Designing a minibinder against a DUF4440 domain-containing protein

The target is a DUF4440 domain-containing protein from unclassified Gemmatimonadota.

Target sequence: MKPLPWLAACCVLAAPSLRAQTPEDEVLAVVRRVFDGMRAGDSAMARSAFDASARLVGVSTDSAGNPRVSLADIGQFLAAVGRPRADVWDERIWDTEVRVDGGLASVWTKYAFYRGEQFSHCGVDVFELVRRPDGWKIVHLADTRRTTNCWTAPK

Starting binder sequence: MDVNKILYEYAKEELKDLAKEIKENPGLADDEEVRRELGEHARLFVKAYRNYKDDPGAAAVLKEIERLADEAEGDAEVAFKLIAKLEAFDIKD

Predicted structure:
């Protein structure tokens, strides 16, 4: 009697070794979803990252050296994200600092903004986030904007 | 991100589309919702222009556009004046 070769059927569990996300990873993912929405022209994707009460603040300096602070409407920004356009809005970030304390988070990051492959401007983005039952939401975004004294963005 | 640059360009393109549609079909200016949309985008254009551009020479024209934007919602004749002013200033490209 010949012994039958036993071919062990490997039950490949489709459970890759996924690392548990930290709160910092979750917060940064929400911030990146805004930029992904902008790249895709996807208003719903970008909206999902914001609390309904979110404030958008611009900080700049005029040619006379005077500080300027502006407030933008989140609904109008999201409408602009969803308008069809020829060039891709590509915001790249680096040297990103994420801080979390319970249900509060902040993200401070260098950024450069591209329209397609054309450099537009650079500065710093500052996000404030809160934890809601359905995840982290941006309640405040402030940025600076300039075209000189920019850092070189990593590739 | 530069939200004000983004909003300036968005409002400009919306106004170009609306101005073209109204010029091709002037009866659209009789529609209160069309006039409200025109006014809303014109006000956004002025706000975003002020926040994005450092252009003190535009102060008087921007103030006039803003006044026309508020009045156009109730008056089809003012809506045509608003379109003419916007086109003379910036939205023609």
């Amino acid at each position: 009697m010949k012994p039958l070769p036993w071919l062990a059927a490997c039950c490949v569990l489709a459970a890759p070794s996924l690392r548990a996300q930290t709160p910092e990873d979750e917060v940064l993912a929400v911030v990146r979803r805004v930029f992904d929405g902008m790249r895709a022209g996807d208003s719903a994707m970008a909206r999902s990252a914001f609390d309904a009460s979110a404030r958008l603040v611009g900080v700049s300096t005029d040619s006379a050296g005077n500080p300027r602070v502006s407030l933008a409407d989140i609904g109008q920004f999201l409408a602009a994200v969803g308008r069809p356009r020829a060039d891709v809005w590509d915001e790249r970030i680096w040297d990103t600092e994420v801080r979390v304390d319970g249900g509060l988070a902040s993200v401070w990051t260098k950024y450069a903004f591209y329209r397609g492959e054309q450099f537009s401007h650079c500065g710093v983005d500052v996000f404030e986030l809160v934890r809601r039952p359905d995840g982290w939401k941006i309640v405040h975004l402030a940025d600076t904007r300039r075209t000189t004294n920019c850092w070189t963005a990593p590739k | 991100m530069d939200v004000n640059k983004i909003l300036y360009e968005y409002a400009k393109e919306e106004l170009k589309d609306l101005a073209k549609e109204i010029k091709e079909n002037p009866g659209l200016a009789d529609d209160e919702e069309v006039r409200r949309e025109l006014g809303e985008h014109a006000r956004l254009f002025v706000k975003a222009y002020r926040n994005y551009k450092d252009d003190p020479g535009a102060a008087a024209v921007l103030k006039e556009i803003e006044r026309l934007a508020d009045e156009a919602e109730g008056d089809a004749e003012v809506a045509f004046k608003l379109i003419a002013k916007l086109e003379a200033f910036d939205i023609k490209d």

All structures and binding effects described here were inferred by computation, and none was measured.

(1) The D2S+Y10R variant showed reduced predicted binding to the target. D2, in the binder's N-terminal loop, had formed a salt bridge with target R145, whereas serine offered it only a hydrogen bond. Y10, in the binder's first helix, had rested on target A79, A80 and R83. Arginine there moved toward target P84, R85 and W89 and brought its positive charge close to R83. Either the lost ion pair or the new repulsion could have been responsible. The starting design remained the template, the design on which the next change was made.

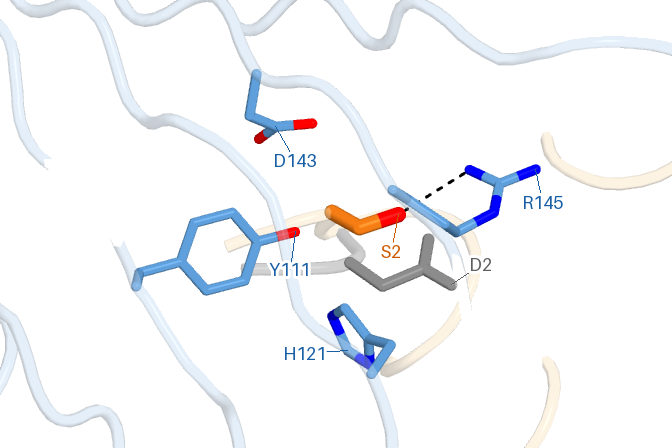
D2S near target Y111, H121, D143 and R145, with the old side chain in gray, the new one in orange and target residues in blue. The close-ups each come from a single predicted structure, whose polar contacts are dashed; the discussion ignores those that don't recur across predictions.

(2) In silico, the N4D variant's affinity improved over the template. Position 4, early in the first helix, hydrogen-bonded to target S70 both before and after, and binder N51 gained a backbone hydrogen bond to target R145. Aspartate has nearly the shape of asparagine, so it probably preserved the fit while adding a negative charge suited to the nearby R145. N4D was carried forward.

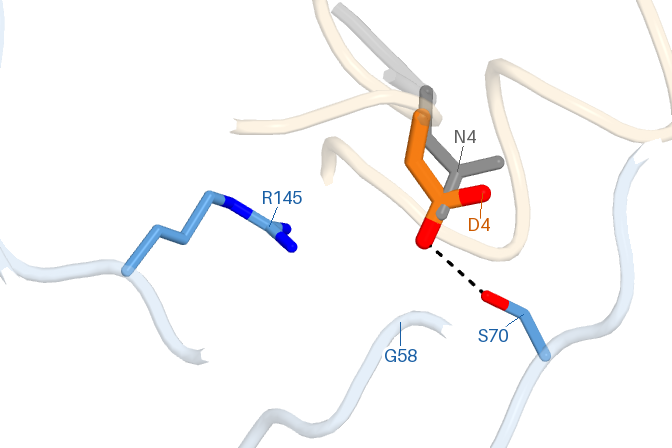
N4D with target G58, S70 and R145.

(3) Per the model, binding after K5R+E13F moved sharply downward. Both positions lie in the first helix. Like the lysine before it, R5 hydrogen-bonded to target S120 and sat near the like charge of target R115. F13 lay against target R83, as glutamate had, but without a complementary charge. The contacts were essentially the same and did not explain so large a drop. Neither change was kept.

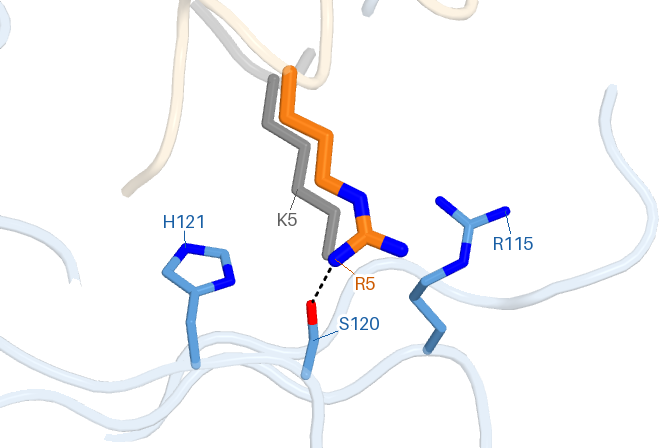
K5R with target R115, S120 and H121.

(4) With D17G applied, binding to the target was presumably reduced. D17, further along the first helix, had made a salt bridge with target R83, and glycine made no lasting contact. The missing ion pair was the simplest explanation, although glycine also tends to destabilize helices. The template kept D17.

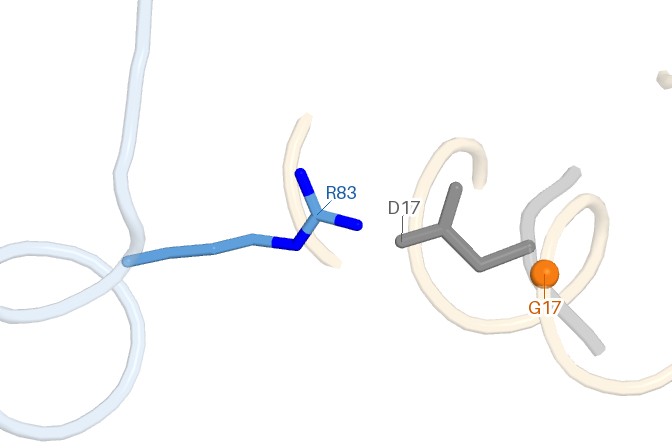
D17G beside target R83.

(5) With E13F alone in place, predicted binding was weaker than for the template. The ring still touched target R83, so the loss may have come from removing negative charge beside that arginine. The decline was smaller than in variant 3, suggesting that K5R had added a cost of its own there. E13 was retained.

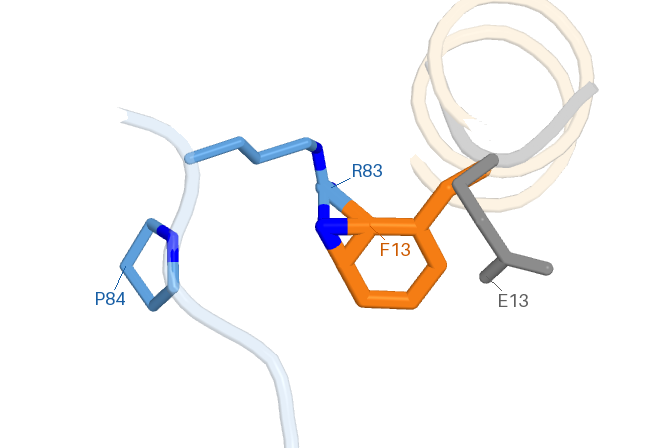
E13F with target R83 and P84.

(6) After N51D+D54L, the binder was predicted to hold the target more tightly than the template did. At position 51, in the third helix, aspartate kept asparagine's contact with target S70 and its backbone hydrogen bond to target R145. D54, in the following loop, had hydrogen-bonded to the backbone of target S63 and paired with target R68, but it also lay against the acidic target D62. Leucine gave up those polar bonds and nestled against D62 and R68. Relief of repulsion from D62 may have outweighed the lost bonds, or D51 may have suited the nearby arginines. Both changes entered the template, with their separate contributions unknown.

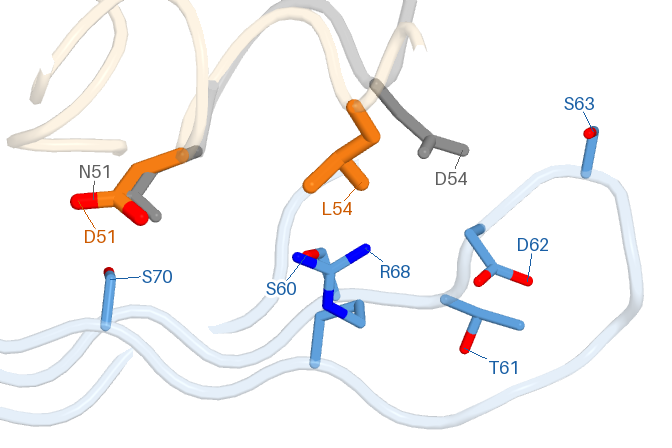
N51D+D54L with target S60, T61, D62, S63, R68 and S70.

(7) The L7F variant showed greatly reduced predicted binding. L7, in the first helix, had leaned on Q76 in a target helix. With phenylalanine, the binder could not be placed reliably on the target, so no new contacts could be read. A rigid ring may have fitted poorly where the branched leucine had sat. L7 stayed.

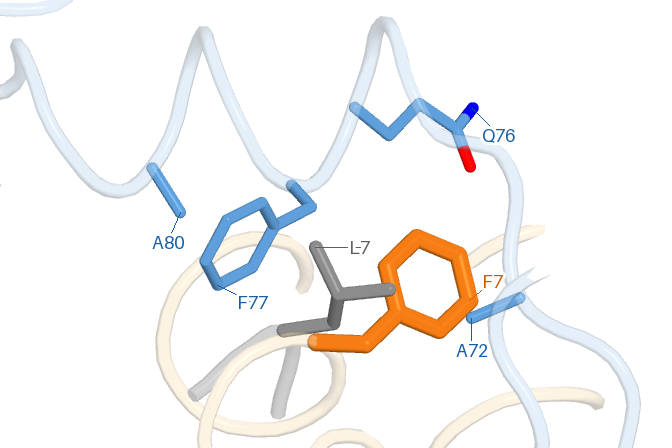
L7F with target A72, Q76, F77 and A80.

(8) In silico, the L7Q+E9G variant's affinity fell far below the template's. Again, no dependable binding arrangement emerged. Glutamine replaced the hydrophobic side chain facing target Q76 with a polar one, while glycine removed E9's salt bridge to target R115 and may have loosened the first helix. The damage could not be assigned to either change, although this result and variant 7 were both consistent with a preference for leucine at position 7. The pair was discarded.

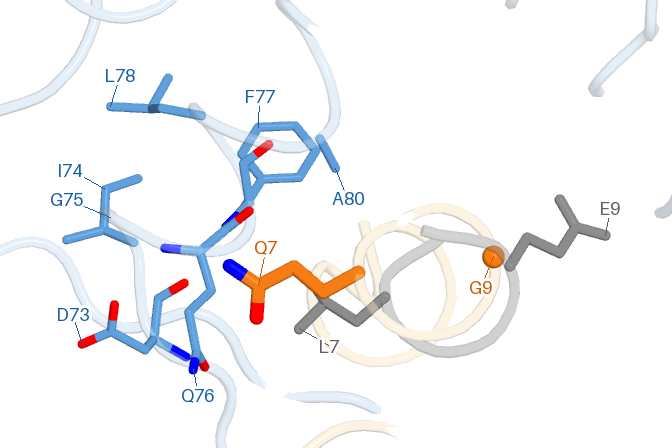
L7Q+E9G laid onto the earlier design's pose, with target D73, I74, G75, Q76, F77, L78 and A80.

(9) Per the model, E13D+E14D sent binding steeply downward. Both first-helix glutamates had contacted target R83, E14 through a salt bridge, and the variant's position on the target was uncertain. Aspartate keeps the charge but is one methylene shorter and less favorable in a helix. Reach or helix stability therefore seemed to matter as well as charge. The template kept both glutamates.

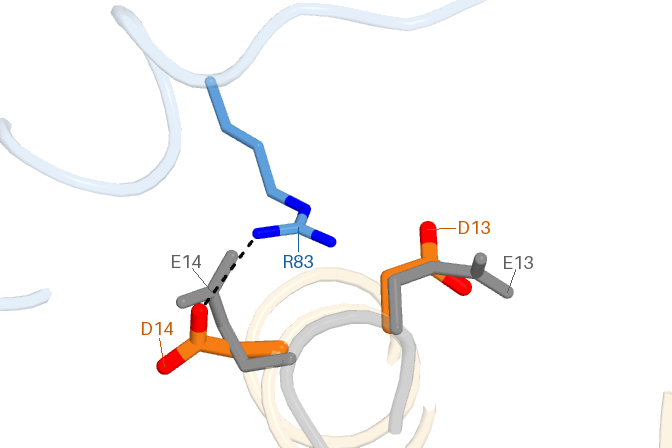
E13D+E14D beside target R83.

(10) With K47R+Y52I applied, binding was presumably weakened. In the third helix, R47 preserved lysine's hydrogen bond to the backbone of target L71, while I52 lost tyrosine's glancing contact with target R145. Elsewhere, binder D51 gained a salt bridge to target R68, and binder D2 a backbone hydrogen bond to target H121. However, binder M1 lost its contacts with target F35 and Y111, and binder D4 no longer pressed against R145. A less snug N-terminus may have outweighed the gains. Neither change was adopted.

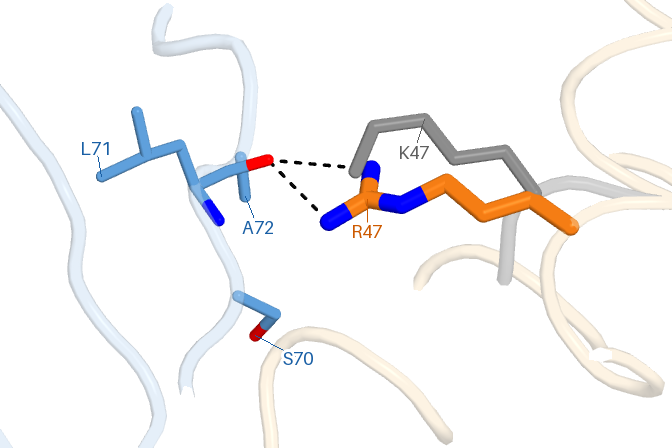
K47R with target S70, L71 and A72.

(11) With D2E in place, modelled binding was far weaker than for the template. In the N-terminal loop, D2 had fitted against target H121 and R145, forming a salt bridge with R145 and a backbone hydrogen bond to target D143. The glutamate variant yielded no trustworthy placement. Because the charge was unchanged, the extra length was the likely problem, suggesting a site with strict geometry. D2 was retained.

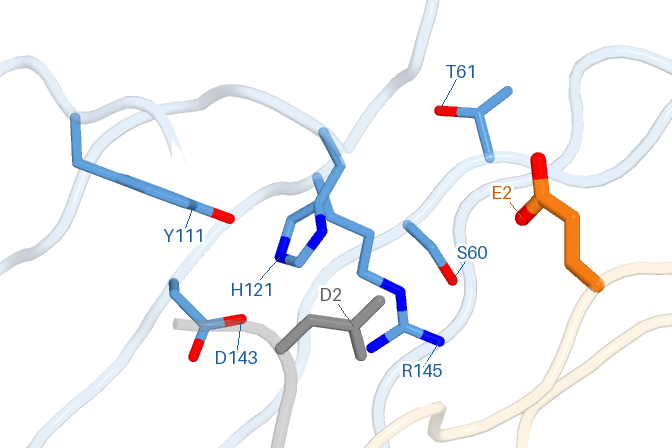
D2E laid onto the earlier design's pose, with target S60, T61, Y111, H121, D143 and R145.

(12) After K5M+E66D, the binder was expected to grip the target more tightly than the template did. Methionine traded lysine's hydrogen bond to target S120 for contact with the ring of target F113. Nearby, binder V3 gained a backbone hydrogen bond to target D143 and left target F77, while binder L7 gained contact with target A72 and F77. A flexible, uncharged side chain plausibly suited a site between an aromatic ring and the positive target R115, which also fitted the poor showing of K5R. Position 66, in the fourth helix, had no persistent target contact before or after. K5M was thus the likelier contributor, but it was never tested alone. Both changes were carried forward.

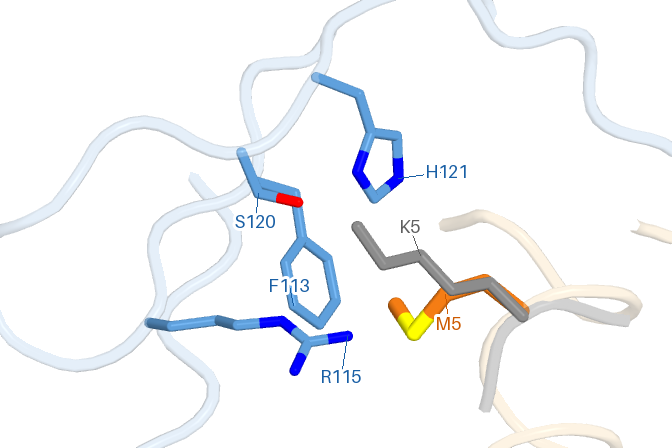
K5M with target F113, R115, S120 and H121.

(13) The E14S variant showed lower predicted binding to the target. The short, neutral serine only grazed target R83, where glutamate had formed a salt bridge, and neighboring binder E13 lost its backbone hydrogen bond to the same arginine. As with D17G, removing an acidic partner of R83 appeared costly. The template was unchanged.

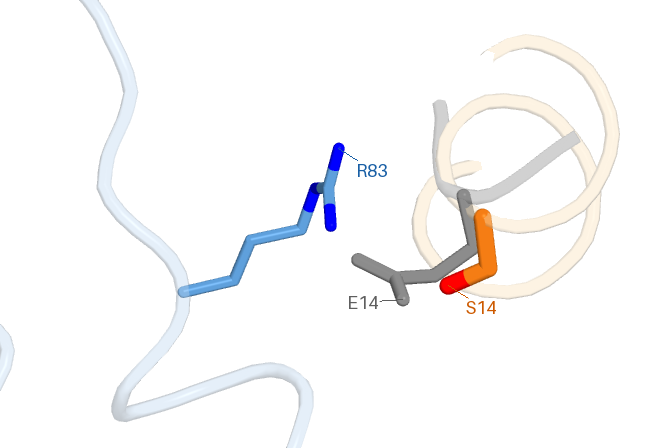
E14S beside target R83.

(14) In silico, the D17Y+D51Q variant's affinity declined steeply relative to the template. Tyrosine made only marginal contact with target R83, in place of D17's salt bridge. In the third helix, Q51 kept aspartate's contacts with target S70 and R145 but lacked its charge. Losing the bridge echoed variant 4, though the contacts did not reveal why this drop was larger or how much each change contributed. Both aspartates stayed.

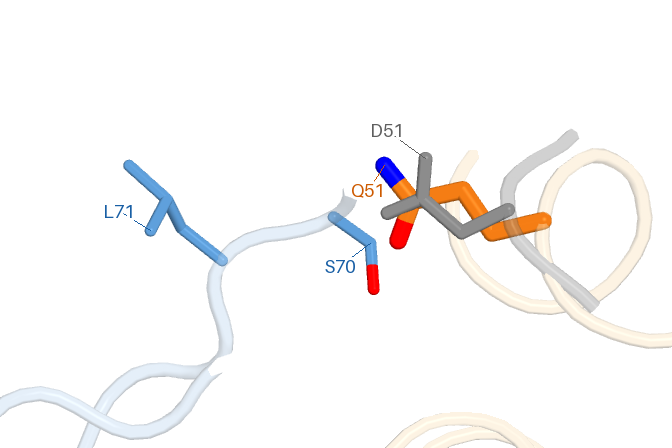
D51Q with target S70 and L71.

(15) Per the model, binding after D2Y+E14L moved downward. Y2 still lay against target H121 and R145 and removed a like-charge approach to target D143, but it forfeited the R145 salt bridge. L14 merely brushed target R83, losing that bridge too. Binder V3 regained target F77 but lost its hydrogen bond to D143, while binder D4 and L7 drew away from target R145 and A72, respectively. Hydrophobic bulk apparently did not compensate for the lost ion pairs, and the pair was dropped.

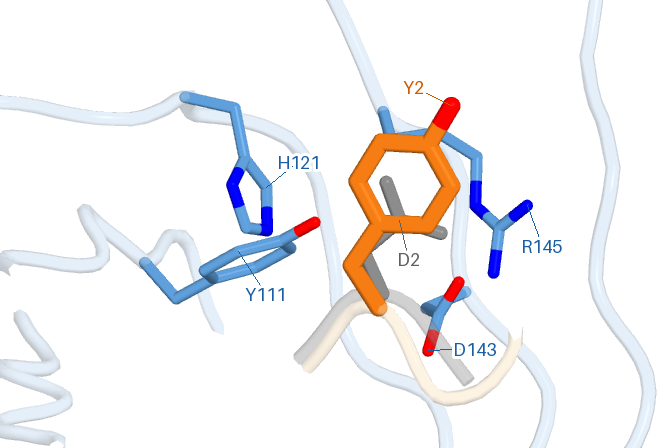
D2Y with target Y111, H121, D143 and R145.

The best design overall was variant 12, carrying N4D+K5M+N51D+D54L+E66D. Its predicted binding was far better than the starting design's, and its interface was modelled with confidence.

Final binder sequence: MDVDMILYEYAKEELKDLAKEIKENPGLADDEEVRRELGEHARLFVKAYRDYKLDPGAAAVLKEIDRLADEAEGDAEVAFKLIAKLEAFDIKD

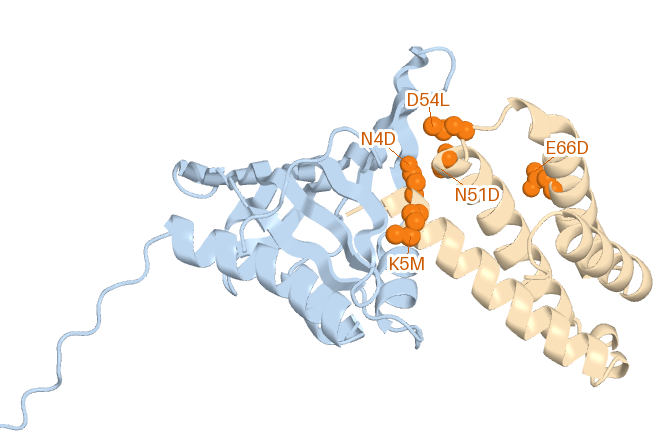
The whole final complex, with the target in pale blue, the binder in pale orange and side chains that differ from the start as orange spheres.

For this target, the predictions favored a binder whose N-terminus and first helix combined hydrophobic anchors with well-placed acids. Binder M1 sat among target F35, M38, F77 and L141, with its backbone bonded to target E91, Y111 and D125. Binder V3, I6 and L7 covered target A72, Q76, F77 and W89, and binder Y10 lay over target A79, A80 and R83. Of these anchors, only L7 and Y10 were varied, and no replacement was kept. At position 5, the favored design had a neutral methionine against target F113.

The preferred acids faced the target's arginines: D2 and D4 at R145, E9 at R115, and E13, E14 and D17 around R83. Further along the binder, K47 bonded to the backbone of target L71, D51 and Y52 met target R145, and L54 supplied an uncharged contact with target D62 and R68.

The predictions argued against removing the acidic partners of R83 or R145, placing arginine beside target R83 or R115, and putting glycine in the first helix, though some of this evidence came only from paired changes. They also disfavored seemingly conservative swaps that altered size: lengthening D2, shortening E13 and E14 together, or enlarging L7 to phenylalanine.